# Mutating a minibinder against a mycobacterial oxidoreductase

## The starting design

The starting design was a 67-residue minibinder modelled against a nitroreductase family deazaflavin-dependent oxidoreductase from Mycobacterium ahvazicum.

Target sequence, possibly a single domain: MTTTGAQSGLPRLTALAYFPIDDALVIIGSRGGAPNDPAWVHNLRANPRVRLEIGTESFEATAREALGEERDSLFDQVVSRSPNFGVYQTKTTRVIPVFALQRGK

Starting binder: QVVDADDPEEAAELLLKAKRAGKAIIVKLNGKFEYEFTAGRIEPISSEDDENGIYFAMLYSEGEDDQ

Structure prediction before any mutation:
């Protein structure tokens, strides 16, 4: 159970693609088609408040997991912009999670 | 430094490495979309990647790492 950046208050940093859809920033837990979700998926499920750095901006956001038909619709839109995400899905049987991030919440 | 990537998640990994090392990098995704990391920012270089481009962010979350 030893980890870096434990509950002592240090946030965990990752870099990822995001997709602006409607008024949300959509991010995908594809992890290249690996069999397990990336850690940030588990982190966001446990604590949906996050910080994003995009270009010159740094801001807080709240993550909401999209489910069911909403999840499928968002995932399809991501794939239409980047077919790589469709390929990732073919490499695994897990349902790749989709999150919508809203600035300011 | 200019590095090629064929995969959005590979590009993201390269940009993260550059951020952690405090180094500038240009990542060329799929041979046509270029992303520059300098001074703690990820900026697209090409104007042709507006709505059809892929955008990258640094995400800070509370919890565990993948390592």
């Amino acid at each position: 159970m030893t980890t870096t950046g434990a509950q002592s208050g240090l946030p965990r940093l990752t870099a990822l693609a995001y997709f602006p859809i409607d008024d949300a920033l959509v991010i995908i837990g594809s992890r290249g088609g690996a069999p397990n979700d990336p850690a940030w998926v588990h982190n966001l499920r446990a604590n949906p408040r996050v910080r994003l750095e995009i270009g010159t901006e740094s801001f807080e956001a709240t993550a909401r997991e999209a489910l069911g038909e909403e999840r499928d619709s968002l995932f399809d839109q991501v794939v239409s912009r980047s077919p790589n995400f469709g390929v990732y899905q073919t490499k695994t049987t897990r349902v790749i999670p989709v999150f919508a991030l809203q600035r300011g919440k | 430094q200019v590095v090629d990537a064929d995969d959005p998640e590979e590009a993201a990994e390269l940009l993260l490495k550059a951020k952690r090392a405090g180094k500038a990098i240009i990542v060329k995704l799929n041979g046509k979309f270029e992303y520059e990391f300098t001074a703690g920012r990820i900026e697209p270089i090409s104007s042709e990647d507006d709505e059809n481009g892929i955008y990258f962010a640094m995400l800070y979350s509370e919890g565990e790492d993948d390592q």

Binder strand 5 (residues 56–61) lay between two target strands, hydrogen bonding through its backbone to target R12, T14 and L16 on one side and R51 and E53 on the other. Binder helix 1 crossed target L13–L16, with its E9 reaching target S30–G32 and Y88. The binder's acidic tail lay near target R12, R31 and N43.

All structures were computed, and every gain, loss or unchanged result is an estimate, not a measurement. Each candidate added binder mutations to the running best, and they were carried forward only where stated.

## The tail and outlying positions

The first candidate combined E51K, G63A and D65N. Binder D65 had formed a salt bridge with target R12, while E51 and G63 only grazed the target. The modelled interface was essentially unchanged. N65 held no steady contact, suggesting that the salt bridge contributed little.

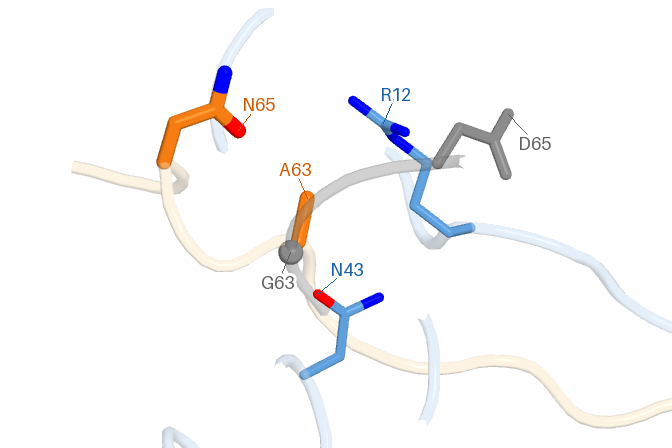
D65N and G63A near target R12 and N43, with the old binder laid onto the new pose; old side chains are gray, new ones orange and target residues blue. Dashes in these pictures mark polar contacts in a single prediction; the text counts only contacts that most of the models share.

L15F in helix 1 and G53Q in a loop replaced residues with no steady target contact. The result was a predicted gain, and this candidate became the running best. Neither new residue engaged the target, so contacts did not explain the gain.

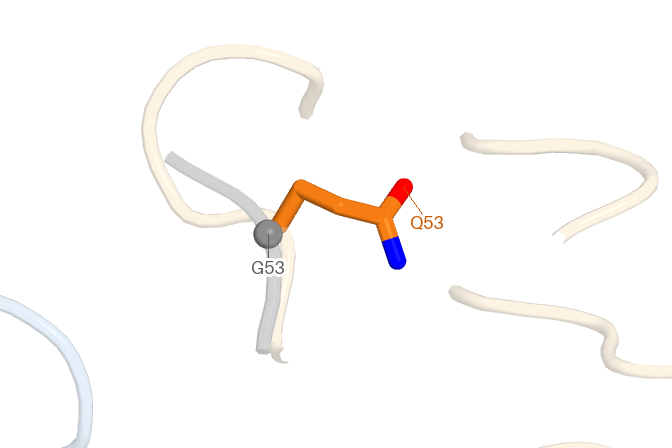
G53Q, with no target residue close enough to draw.

E43R was paired with D65N. Binder E43 had brushed target G55 and T56, and D65 had packed against target R12. The prediction held level. Neither replacement made lasting contact, again suggesting that the aspartate was dispensable.

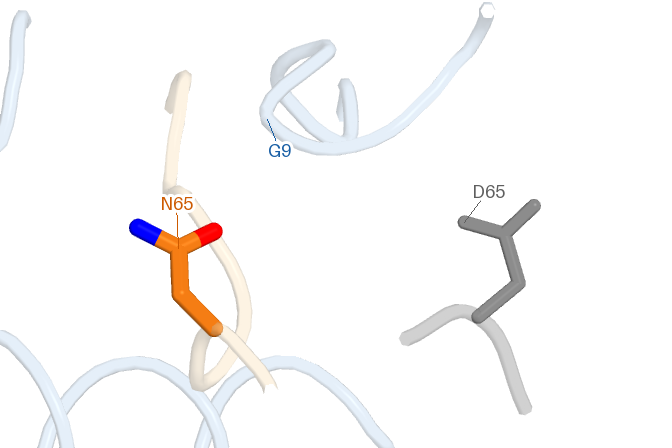
D65N near target G9, with the old binder laid onto the new pose.

## Strand 5 and helix 1

G40S, A57G and E64Q came next. Binder A57 had packed against target Y18 and I54, the E64 backbone had bonded to target N43, and G40 had skimmed target E53. The modelled interface deteriorated. G57 kept its backbone pairing but lost the packing, and the bond at position 64 disappeared. Removing alanine's methyl group may have left a gap, though its effect was not isolated.

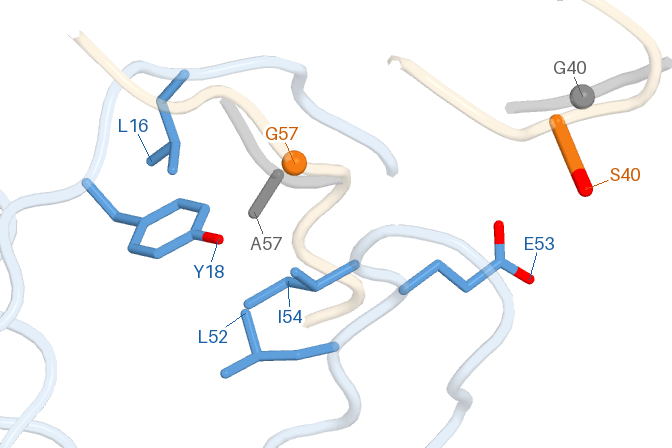
A57G and G40S with target L16, Y18, L52, E53 and I54.

Another candidate carried Q53P, S61D and G63D. Binder S61 had hydrogen bonded to target N43 and the G63 backbone to target R12; Q53 had no stable partner. A predicted loss followed. D61 kept its bonds and packed against target N43 and L44, D63 traded its bond for packing, and the P53 backbone bonded to target R81. Placing a charge beside a leucine may have been costly.

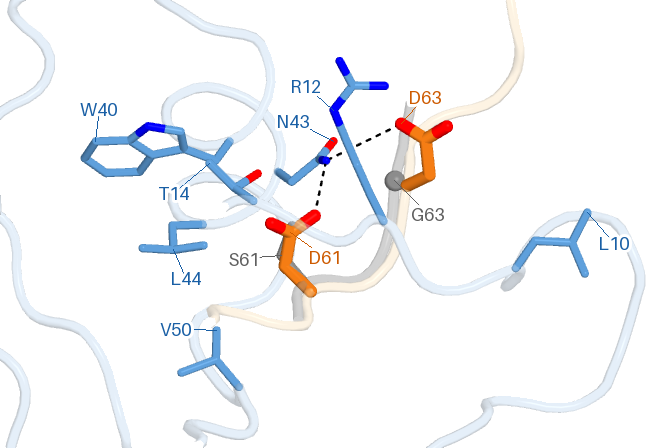
S61D and G63D among target R12, W40, N43 and L44.

G40H and A57Y revisited the glycine near target E53 and the alanine against target Y18 and I54. The modelled interface deteriorated sharply. H40 hardly met the target, whereas Y57 added target L16, I27, L52 and L101 to its contacts. The ring probably crowded this hydrophobic site. Together with the glycine result, this suggested room for a small side chain only.

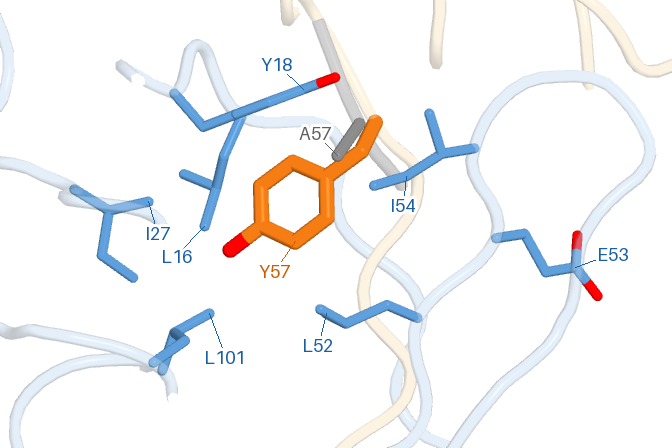
A57Y among target L16, Y18, I27, L52, I54 and L101.

A12W replaced a helix residue resting on target A15 and L16, while N52E altered one at the edge of target S80 and R81. The predicted loss was large. W12 also reached target A17, and E52 remained marginal. Tryptophan was plausibly too bulky where the helix lay close against the target strand.

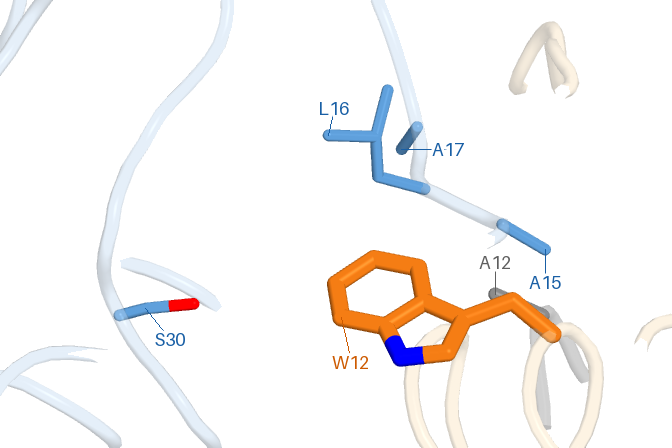
A12W beside target A15, L16, A17 and S30.

P8L and L59Y were tested together. Binder P8 had packed against target N84 and F85, and L59 against target T14, W40, V50 and L52. This candidate suffered a large predicted loss. Y59 turned toward target L16, I27 and L101, giving up its packing on target T14, W40 and V50. L8 left target N84 for A17, and binder D7 lost its hold on target N84 and Y88. Either the altered pocket fit or the disturbed helix start could have been responsible.

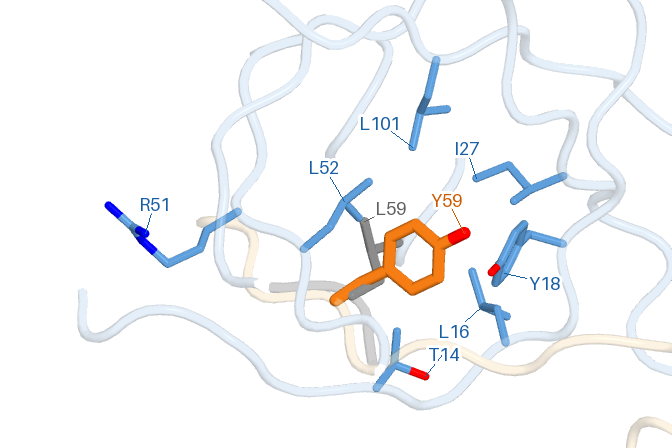
L59Y among target T14, L16, I27, L52 and L101.

F56Q, M58Y and S61Y all fell in strand 5, where the old side chains had met target A17, target L13 and A15, and target N43, respectively. The modelled interface deteriorated. Q56 made only fleeting contact, while Y58 kept the methionine's partners. Y61 packed widely, including on target W40, but lost the bond to target N43, and several tail contacts vanished. Its bulk may have displaced the tail.

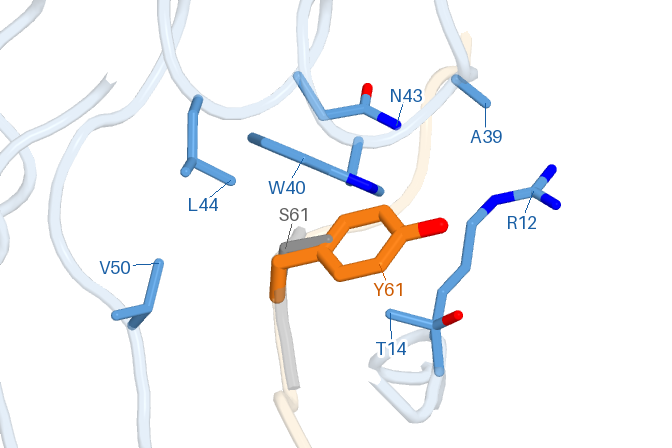
S61Y among target R12, T14, W40, N43 and L44.

Y60I and E62D followed. Binder Y60 had packed against target P11, L13, R51 and E53, its side chain also bonding to the last of these; E62 had bonded to target N47. No appreciable change was predicted. I60 preserved the packing and backbone pairing, and D62 still bonded to target N47. The tyrosine hydroxyl therefore appeared nonessential.

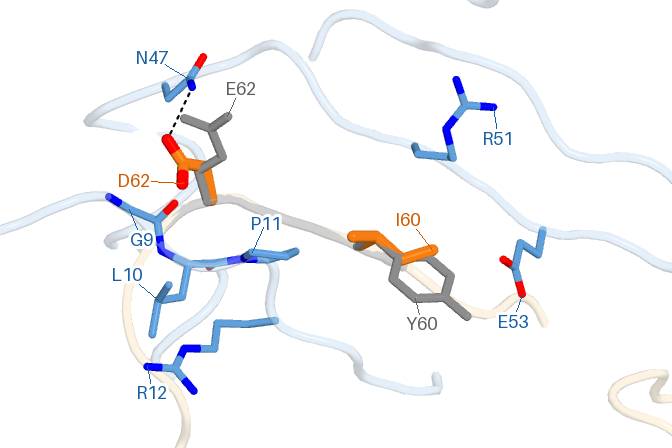
Y60I and E62D near target P11, N47, R51 and E53.

## Loops at the rim

D6Y and N30K changed two residues that lightly touched target N84. They gave a predicted loss. K30 gained a hydrogen bond to that asparagine and Y6 stayed peripheral, so the contacts offered no explanation.

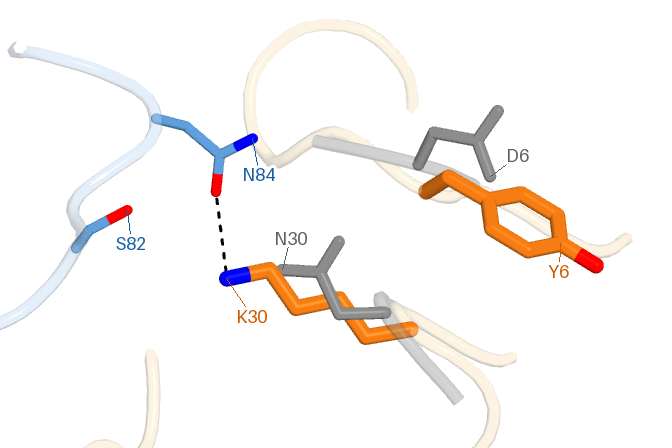
N30K and D6Y near target S82 and N84.

E48S and D50E affected loop residues without steady target partners. The modelled interface improved, and both mutations joined the running best. The new residues also lacked steady contacts, leaving any effect on loop shape or overall charge a conjecture.

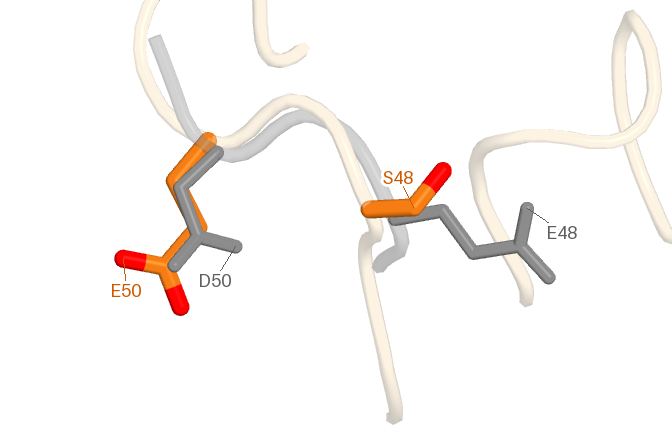
E48S and D50E, with no target residue within drawing range.

## Strand 5 and its flanks

I54L, Y60I and S61Q were combined. Binder I54 had rested on target F19, Y60 had spanned target P11, L13, R51 and E53, and S61 had bonded to target N43. A large predicted loss resulted. L54 added target S82, I60 lost target P11, and Q61 switched its bond to the backbone of target W40. Since Y60I had been tolerated earlier, suspicion fell on the other mutations, particularly the long glutamine.

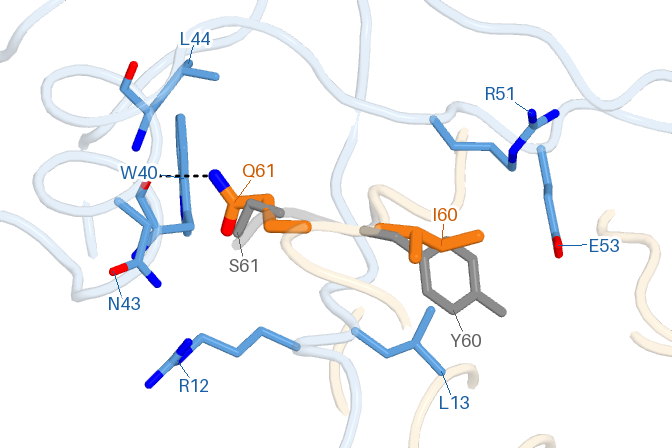
Y60I and S61Q with target L13, W40, N43, R51 and E53.

Y55S and E62Q replaced a ring lying on target Y18 and P20 and a carboxylate bonded to target N47. The modelled interface deteriorated. S55 kept its backbone pairing but no longer reached target P20, and Q62 only packed against target N47. Reduced hydrophobic cover or the missing bond, which aspartate had preserved, could account for this.

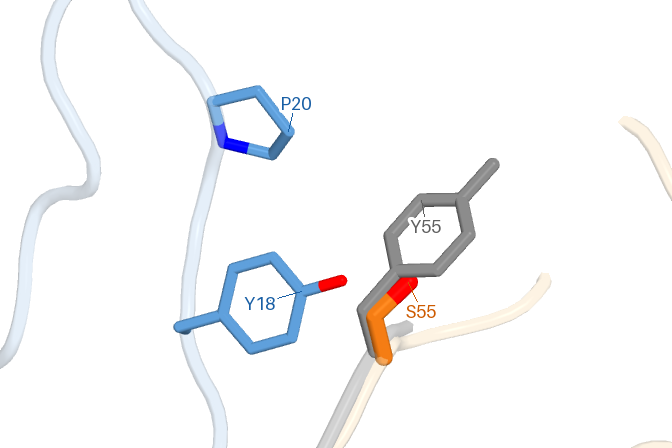
Y55S beside target Y18 and P20.

R41I and N52T altered residues packed against target G55 and T56 and against target R81, respectively. The outcome was a predicted loss. I41 reached only target G55, T52 disengaged, and binder I54 and Y55 lost their packing on target F19 and P20. The shorter or branched replacements may have loosened this flank.

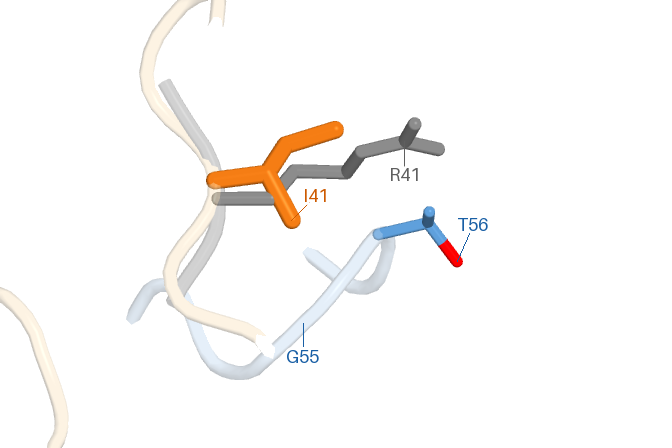
R41I beside target G55 and T56.

L59I and Y60N changed the leucine in the target T14, W40, V50 and L52 pocket and the tyrosine spread across target P11, L13, R51 and E53. Here the modelled interface deteriorated. Like tyrosine before it, I59 exchanged packing on target T14 and W40 for target L16 and I27. N60 kept the hydrogen bonds but none of the packing. Backbone pairing apparently could not compensate for a poorer side-chain fit.

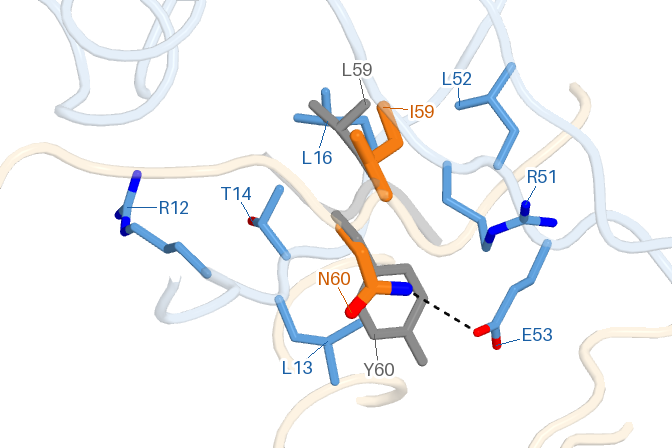
L59I and Y60N among target L13, T14, L16, L52 and E53.

I26T, S61T and D65L were introduced together. Binder I26 had no steady target contact, S61 had bonded to target N43, and D65 had packed against target R12. A predicted gain made this the running best. T61 retained the bond and added packing on target L44. L65 moved onto target A39 and H42, its backbone bonding to target N43, while T26 stayed clear. Modest added hydrophobic contact was a plausible cause, although no mutation was tested alone.

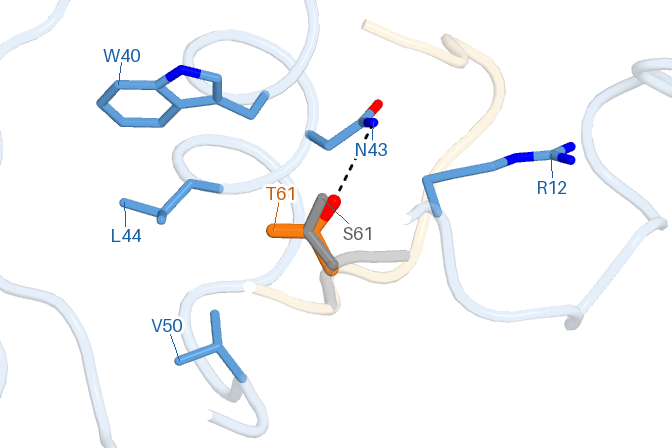
S61T among target R12, W40, N43, L44 and V50.

## What the target wants

The best design overall carried L15F, I26T, E48S, D50E, G53Q, S61T and D65L. Its interface was confidently modelled and represented a large predicted gain over the start.

Final binder: QVVDADDPEEAAELFLKAKRAGKAITVKLNGKFEYEFTAGRIEPISSSDEENQIYFAMLYTEGELDQ

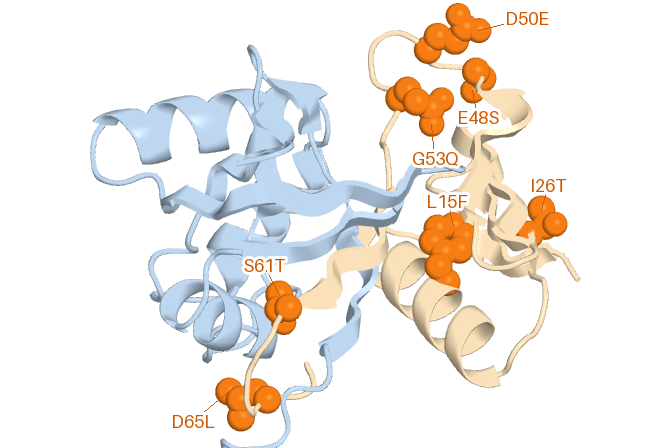
The final complex, with the target pale blue, the binder pale orange and side chains that differ from the start shown as orange spheres.

Because mutations came in groups, preferences at single positions remained inferences. The predictions favored a binder strand paired with both target strands, carrying alanine at 57, leucine at 59, a side chain able to pack at 60 (tyrosine or isoleucine) and a small hydroxyl residue at 61. Around it, they favored retaining binder P8 and a small residue at 12, R41 against target G55 and T56, aromatic Y55 over target P20, and an acidic residue at 62. Binder E9 and K19 supplied polar contacts but were never varied. In the tail, leucine at 65 suited target A39 and H42, and the salt bridge to target R12 appeared unnecessary.

The predictions disfavored large aromatics at binder positions 12, 57 and 59, long or charged residues at 61, and trimming away the packing at 55, 57 or 60. Additional contacts often accompanied predicted losses, so a close fit appeared to matter more than a wide reach.